Mutations in an antibody Fv directed at a CdiI immunity protein

The target was a CdiI immunity protein domain-containing protein from Oxalobacteraceae: MNDLPEPIKSILRDYCHVEWFEINELADDVRSGNRKFDVVALKEQFESMISEENDITQLVNSLTFNEFVSMDEVRSWLREIYSVVFPK

The starting Fv was: VH: QVQLEQSGAEVKKPGSSVKVSCKASGPHVSLYSISWVRQAPGQGLEWMGRINLFLGRGNYAQKFQGRVTFTADKSTATSYMELRSLKSEDTAVYYCARYPGIESRTGMAVWGLGTTVTVSS VL: DIVMTQSPLSLPVIPGEPASISCRSSQSLVYSNGYTILDWYLQKPGQSPQLLIYLVSKRASGVPDRFSGSGSGTDFTLTISRVEAEDVGVYYCLQRSHPPINTFGGGTKLEIK

Structure prediction before any mutation:
């Protein structure tokens, strides 16, 4: 898999990068309806990545400059971010 | 809000090692990185590297490759910096800083108070 | 690693007058997302460093508007429009445009004449 759909590709690059990790700002944008991106699509795309069976570890690393070594680490990290951005 | 608590001052002999801790507090702090920066007496700031608290893995400036190791305890949001084979020129204040800052893309907005490490014979 | 060079090393100023501090990088700081990621920090005597400016020109929370940053590519300037006594300390630039490595400049000491 060489690419991710929008908006999650841009969200990972712009909110979840090692130099600009701003998940509280992302959560505020989701909550306020800031309309910078399709919130419903983003939520579904996070959920899809958390259940992703293919190994997209290096794709996530390339977008975020993180050094994940397995999909288990990526999924665990995405679950934490998901819980902040989309609380129940 | 986010706060960084550093361990107390250390006096060490040449050839030994030192391990300094930096505990982050506040919401979701384990998702953020901690930067380590040192300052020898009368000298400028030196960026030593960064550790991702979630992953427990660090990146090191070239000067410190092979001599410094960063570790993390995600459950306590604590980073540790261990510097080995100490020399007198390692006498410095060692700071931790939260990375990136609270506001979007702000850099190191939150700093610890520093830990003085003195290396003397 | 990127080299960051500051000038001058020491800057004596008269209160009420402007001051400028230069920072030059060995490589362009324009990152692939279009941002230029250059910060300025002030370390007052006996204190931890504090963030003043990020992304070249954005003031951190609580920083007075007499502080401003400018520049592009490899050349950057911190300007204090009217220096006050509490502005004394050492100013550092930091590049963050070449992840995962950051680099401080050597520092510029601002002193009251």
């Amino acid at each position: 898999m060489n690419d991710l759909p929008e908006p999650i590709k841009s969200i990972l690059r712009d909110y979840c990068h090692v130099e600009w990790f701003e998940i509280n700002e992302l959560a505020d944008d989701v909550r306020s309806g800031n309309r910078k991106f399709d919130v419903v699509a983003l939520k579904e795309q996070f959920e899809s990545m958390i259940s992703e069976e293919n190994d997209i570890t290096q794709l996530v690393n390339s977008l975020t400059f993180n050094e994940f070594v397995s999909m288990d680490e990526v999924r665990s990290w995405l679950r934490e971010i998901y819980s902040v951005v989309f609380p129940k | 809000q986010v706060q960084l608590e550093q361990s107390g001052a250390e006096v060490k002999k040449p050839g030994s090692s030192v391990k300094v801790s930096c505990k982050a507090s506040g919401p979701h702090v384990s998702l953020y990185s901690i930067s380590w920066v040192r300052q020898a007496p009368g000298q400028g700031l030196e960026w030593m590297g960064r550790i991702n608290l979630f992953l427990g893995r660090g990146n090191y400036a070239q000067k410190f490759q092979g001599r410094v190791t960063f570790t993390a305890d995600k459950s306590t949001a604590t980073s540790y910096m261990e510097l080995r084979s100490l020399k007198s020129e390692d006498t410095a204040v060692y700071y931790c800083a939260r990375y990136p800052g609270i506001e979007s893309r702000t850099g190191m907005a939150v700093w610890g108070l520093g830990t003085t490490v003195t290396v003397s014979s | 690693d990127i080299v960051m060079t500051q000038s001058p090393l020491s800057l004596p100023v008269i209160p009420g007058e402007p001051a400028s501090i230069s920072c030059r990088s060995s490589q362009s700081l324009v990152y692939s997302n279009g941002y230029t990621i250059l910060d300025w920090y002030l370390q007052k005597p006996g204190q931890s460093p504090q963030l003043l400016i990020y992304l070249v020109s954005k003031r951190a929370s609580g920083v007075p508007d007499r502080f401003s940053g400018s520049g592009s590519g490899t050349d950057f300037t911190l300007t204090i429009s009217r220096v006050e006594a509490e502005d004394v300390g050492v100013y550092y630039c930091l590049q963050r445009s070449h992840p995962p490595i950051n680099t401080f400049g050597g520092g510029t000491k601002l002193e009251i004449k």

Numbering is sequential along each chain and follows no antibody scheme. All structures and outcomes reflect a computed picture of the interface, and none was measured experimentally.

The site was acidic and aromatic, centred on target loop residues H17 to E22 and F65 to V69. Target E19 was held by heavy-chain R50 and Y99 and light-chain R96 and N102. Target W20 lay against CDR-H3 and CDR-L1, F21 met CDR-H1, and CDR-H2 covered N66 to F68 and the adjoining helix. Each round was compared with the baseline, the best design up to that point.

Round 1. Heavy-chain G101N + S104R + light-chain R96Q was predicted to bind worse. Heavy-chain S104 had hydrogen-bonded to target E22 and E25, and light-chain R96 had formed a salt bridge with target E19, which neutral glutamine cannot do. The variant could not be placed reliably, so its new contacts were unknown.

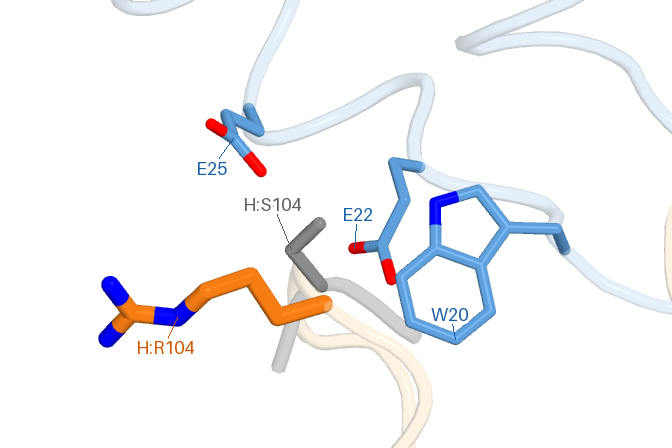
Heavy-chain S104R near target W20, E22 and E25, with the old side chain in gray, the new one in orange and target residues in blue. Each close-up shows one of several predicted models, with close polar atoms joined by dashes; some don't hold up in repeat predictions, and the text doesn't count them.

Round 2. Heavy-chain H28I + L31G + N52Q was predicted to destabilize the complex. H28 had rested on target V84, L31 had lain against target F21 and E80, and N52 had hydrogen-bonded to target N66. No dependable binding mode emerged. Removing a hydrophobic side chain or lengthening a well-placed amide could each have contributed.

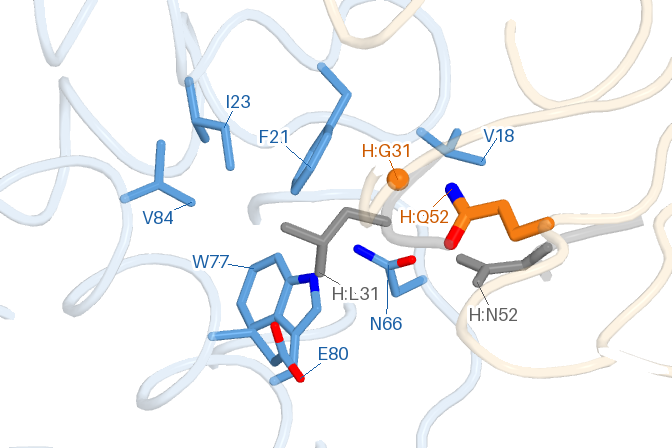
Heavy-chain L31G + N52Q among target residues including F21, N66 and E80.

Round 3. Heavy-chain Y99E + S104L + light-chain I37F was predicted to be very harmful. The original residues had contacted target E19, E22 and E25, and W20, respectively, and the variant's position was uncertain. A carboxylate facing E19 would plausibly be repelled, although that mutation was not tested separately.

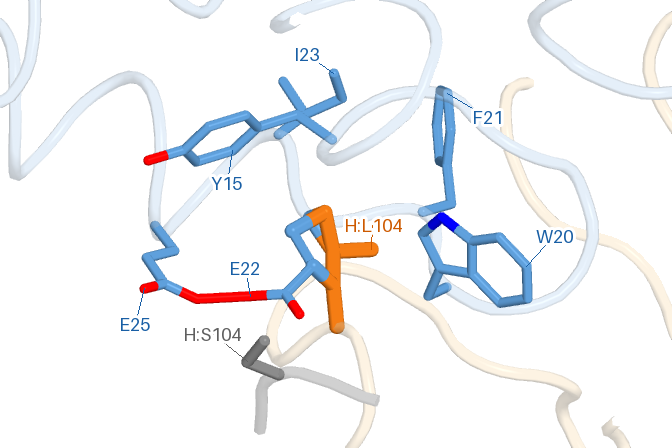
Heavy-chain S104L beside target W20, F21, E22 and E25.

Round 4. Heavy-chain L55T was predicted to bind better and became the baseline. Threonine kept leucine's contact with target F68 and also lay against target E73, while heavy-chain S104 lost its backbone hydrogen bond to target E22. A smaller, partly polar side chain may suit this boundary between aromatic and acidic surface.

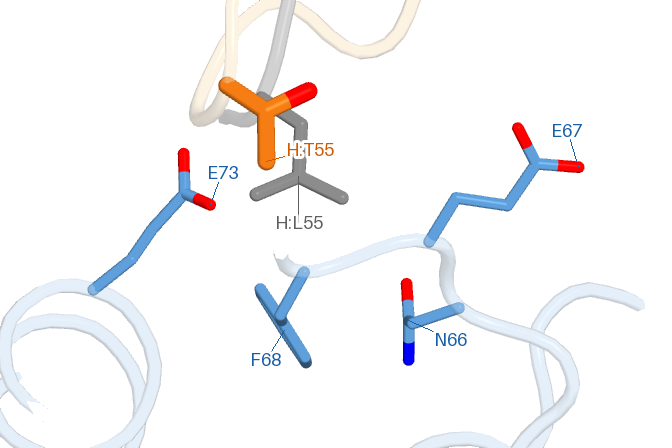
Heavy-chain L55T with target N66, E67, F68 and E73.

Round 5. Much worse binding was predicted for heavy-chain N59F + Y99R + light-chain N102I. The nonpolar replacements gave up the hydrogen bonds from heavy-chain N59 to target E67 and from light-chain N102 to target E19. The arginine bonded to the backbone of target V18, whereas tyrosine had bonded to E19. Depriving these carboxylates of partners was a likely cost.

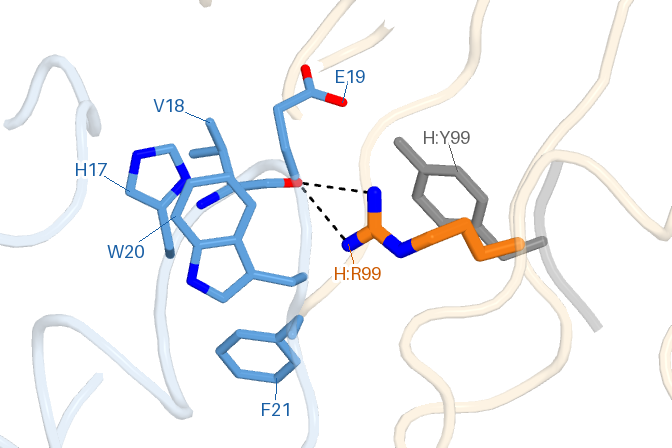
Heavy-chain Y99R against the target loop from H17 to F21.

Round 6. Heavy-chain P100G + E103R + light-chain S32E was predicted to stabilize the complex, and all three were carried forward. Heavy-chain E103 had only grazed target E22 and E25, whereas arginine formed a salt bridge with target D28. Heavy-chain P100 had no stable contact by this stage, and light-chain position 32 had none before or after. The heavy-chain G101 backbone gained a hydrogen bond to target E22, and heavy-chain Y99 lost its bond to E19. Charge reversal and a more flexible loop may both have helped.

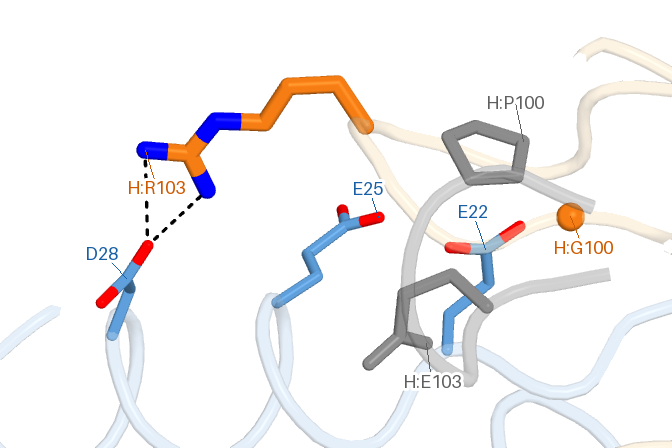
Heavy-chain E103R + P100G near target E22, E25 and D28, with the old binder superposed on the new pose.

Round 7. Heavy-chain S33A was predicted to be harmful. Serine had brushed target V18, and alanine made no lasting contact. Heavy-chain R50 lost its hydrogen bond to the V18 backbone, and heavy-chain R103 its bridge to target D28. These indirect losses apparently outweighed new bonds to target N24 and D14.

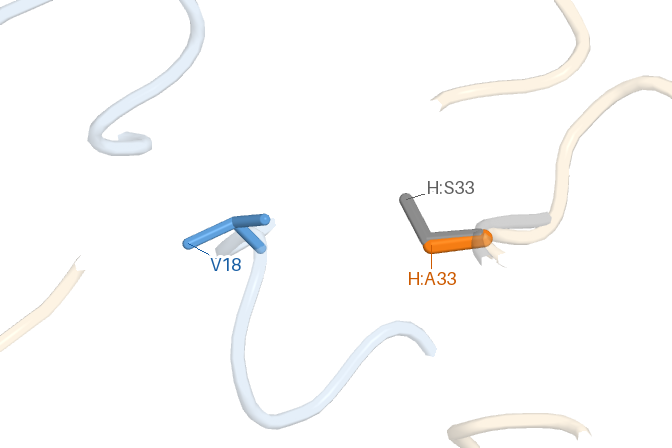
Heavy-chain S33A next to target V18.

Round 8. Heavy-chain T55K + light-chain N33V + R96N was predicted to destabilize the complex severely. Heavy-chain T55 had fitted against target F68 and E73, and light-chain R96 had gripped both the backbone and the carboxylate of target E19. As in round 1, a set that removed this arginine yielded no trustworthy structure, though its share of the damage was unresolved.

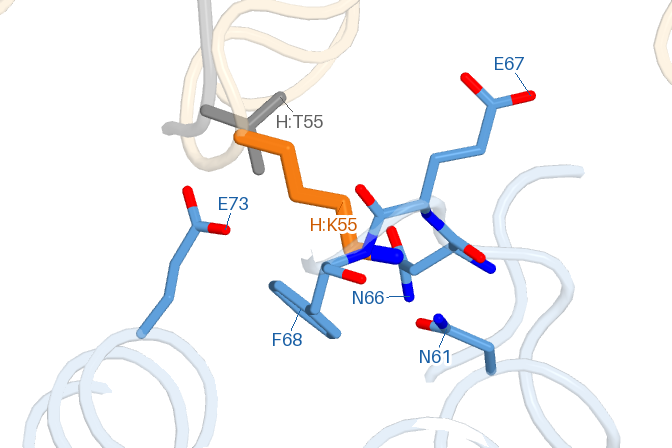
Heavy-chain T55K near target F68 and E73, with the variant superposed on the earlier design's pose.

Round 9. Light-chain H98V was predicted to bind far worse. Neither residue made steady contact with the target. Heavy-chain R50 lost its hydrogen bond to target V18 and heavy-chain Y32 gained one to target N24, which hardly explained so large an effect. The histidine may support the shape of CDR-L3.

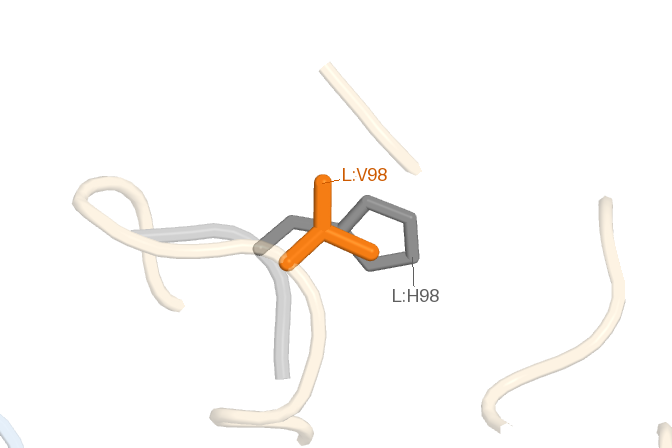
Light-chain H98V, with no target residue near enough to be drawn.

Round 10. Light-chain G34R was predicted to be harmless but no improvement, and was not kept. Where glycine had made no stable contact, arginine formed a salt bridge with target D14 and lay against target R13. Repulsion between the arginines may have cancelled the attraction.

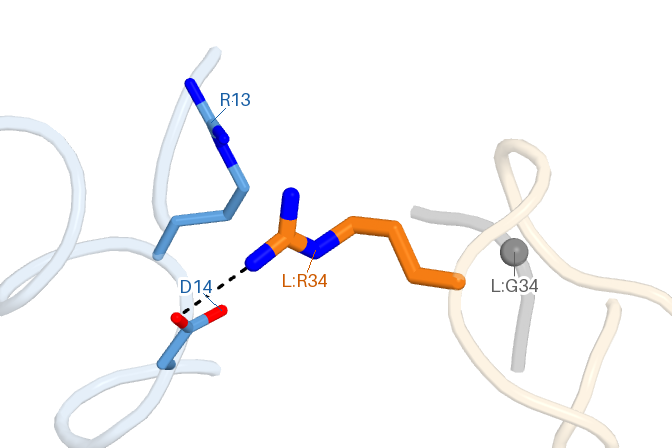
Light-chain G34R with target R13 and D14.

Round 11. For heavy-chain R57I + light-chain N33Y + N102D, the prediction was much worse binding. Heavy-chain R57 had bridged to target E73, bonded to the E67 backbone and leaned on V69, and light-chain N102 had bonded to target E19. The new arrangement could not be modelled with confidence, but removing a positive charge and adding a negative one probably suited this acidic site poorly.

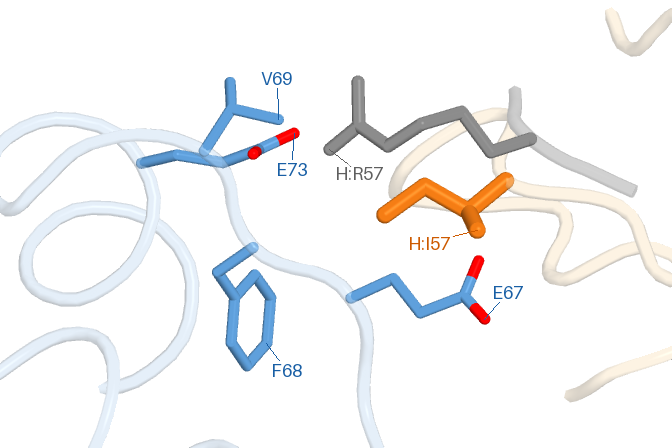
Heavy-chain R57I near target E67, V69 and E73, with the variant overlaid on the earlier design's pose.

Round 12. Heavy-chain S104D + R105N + light-chain R96Y was predicted to be strongly destabilizing. The aspartate put negative charge beside target E25, and the asparagine abandoned the contacts of R105 with target D14 and W20. The tyrosine lay on target E19 and F65 without the former salt bridge. Every mutation made the binder less positive, a plausible common cause.

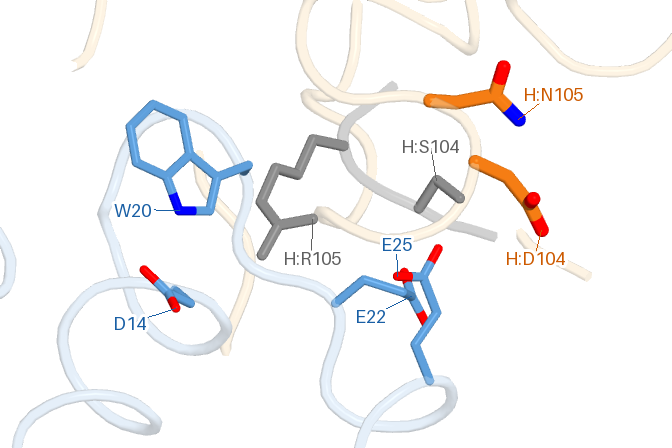
Heavy-chain S104D + R105N with target D14, W20, E22 and E25.

Round 13. Heavy-chain R50Y + I102N + T106I was predicted to bind much worse. R50 had bonded to the target V18 backbone and bridged to E19, whereas tyrosine merely skimmed them. CDR-H3 gained a backbone hydrogen bond to target E25 but lost backbone bonds to E22 and the bridge to D28. Either region could have been responsible.

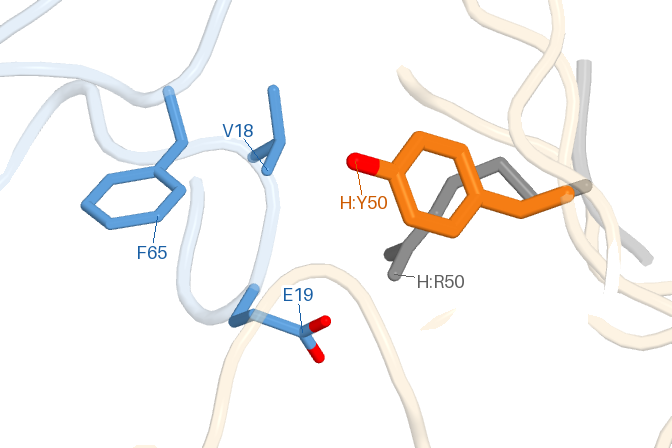
Heavy-chain R50Y beside target V18, E19 and F65.

Round 14. A large destabilization was predicted for heavy-chain R50Y + G100N + light-chain N102R. Neither new heavy-chain residue engaged the target, and bonds to target E22, D28 and E67 disappeared. Light-chain R102 formed a salt bridge with target E19, but supplying the charge from there did not appear to compensate in this combination.

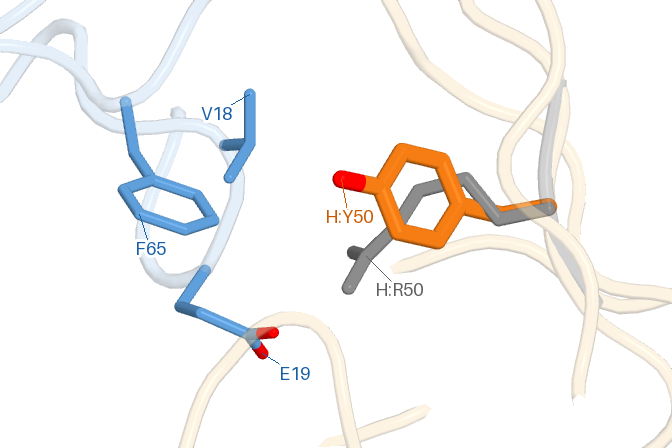
Heavy-chain R50Y shown with target V18, E19 and F65.

Round 15. Heavy-chain S33A + light-chain Y31I + G34R was predicted to be helpful and became the baseline. Light-chain I31 gave up the tyrosine's contacts with target H17 and W20, and R34 again bridged to target D14. Some backbone hydrogen bonds were lost, but target E22 gained a hydrogen bond from heavy-chain Y32 and a salt bridge from heavy-chain R98. Alone, S33A had been predicted to be harmful and G34R neutral, so the gain presumably arose from Y31I or from the combination.

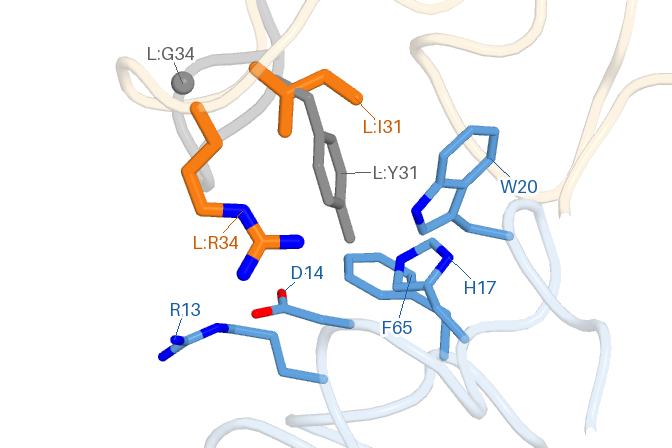
Light-chain Y31I + G34R near target R13, D14, H17 and W20.

Round 16. Light-chain I37L + H98V + I101G was predicted to be highly harmful. Of the original residues, only I37 had touched the target, lightly at E19, and the variant had no reliable placement. Direct contacts thus offered little explanation, although round 9 made H98V a suspect.

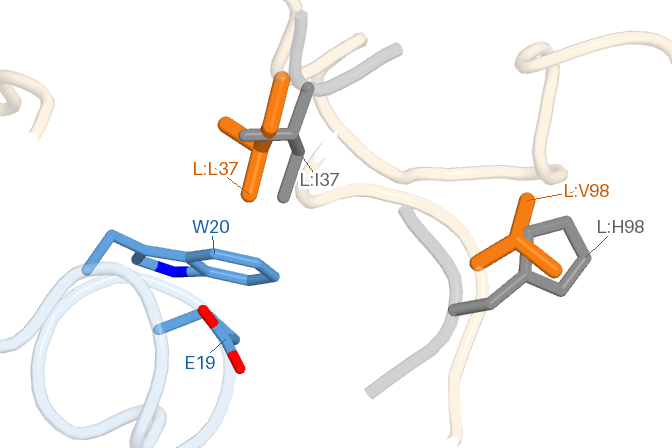
Light-chain I37L + H98V with target E19 and W20.

Round 17. Light-chain H98V, alone on the newer baseline, was again predicted to bind far worse. The position still had no stable target contact, yet heavy-chain R103 lost its contacts with target N24 and D28. This suggested an indirect effect on how the Fv sat.

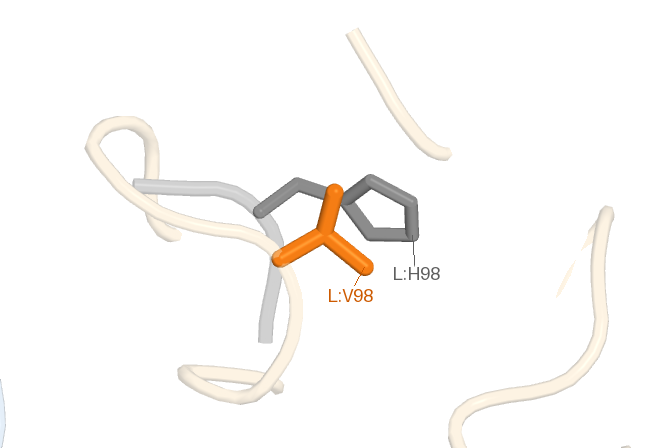
Light-chain H98V, with no target residue within drawing distance.

The best design came from round 15 and was predicted to bind far better than the start, with a confidently modelled interface. It carried heavy-chain S33A + L55T + P100G + E103R and light-chain Y31I + S32E + G34R.

Its sequence was: VH: QVQLEQSGAEVKKPGSSVKVSCKASGPHVSLYAISWVRQAPGQGLEWMGRINLFTGRGNYAQKFQGRVTFTADKSTATSYMELRSLKSEDTAVYYCARYGGIRSRTGMAVWGLGTTVTVSS VL: DIVMTQSPLSLPVIPGEPASISCRSSQSLVIENRYTILDWYLQKPGQSPQLLIYLVSKRASGVPDRFSGSGSGTDFTLTISRVEAEDVGVYYCLQRSHPPINTFGGGTKLEIK

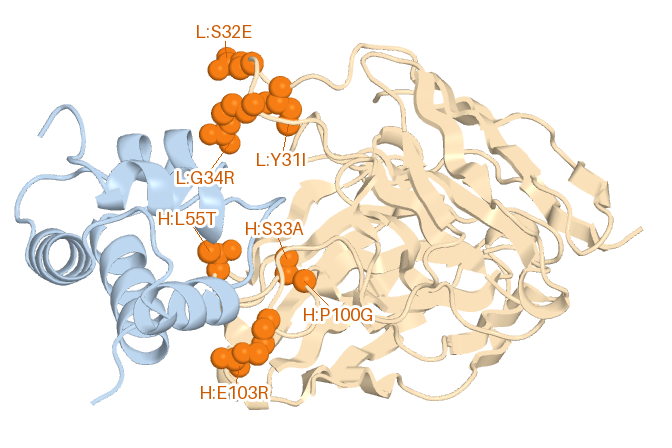
The whole final complex, with the target in pale blue, the binder in pale orange and side chains that differ from the start as orange spheres.

Overall, the predictions favored arginines and hydrogen-bond donors placed against the target's carboxylates. Target E19 was served by heavy-chain R50 and light-chain R96 and N102. Heavy-chain R98, R105, R103 and R57 paired with target E22, E25, D28 and E73, respectively, and the amides of heavy-chain N52 and N59 bonded to target N66 and E67. Nonpolar and aromatic side chains covered the target's rings: heavy-chain L31 and Y32 on F21, heavy-chain F54 on W77, light-chain L55 on W20 and light-chain P99 on H17 and F65. At heavy-chain position 55, the smaller threonine was preferred to leucine.

The predictions disfavored sets that replaced the arginines at target E19 or put acids beside E19 or E25, although those mutations were never isolated. Extra positive charge was not enough in itself, as light-chain G34R beside target R13 showed. They also favored keeping light-chain H98 over valine, so a residue without target contacts should not be assumed free to change.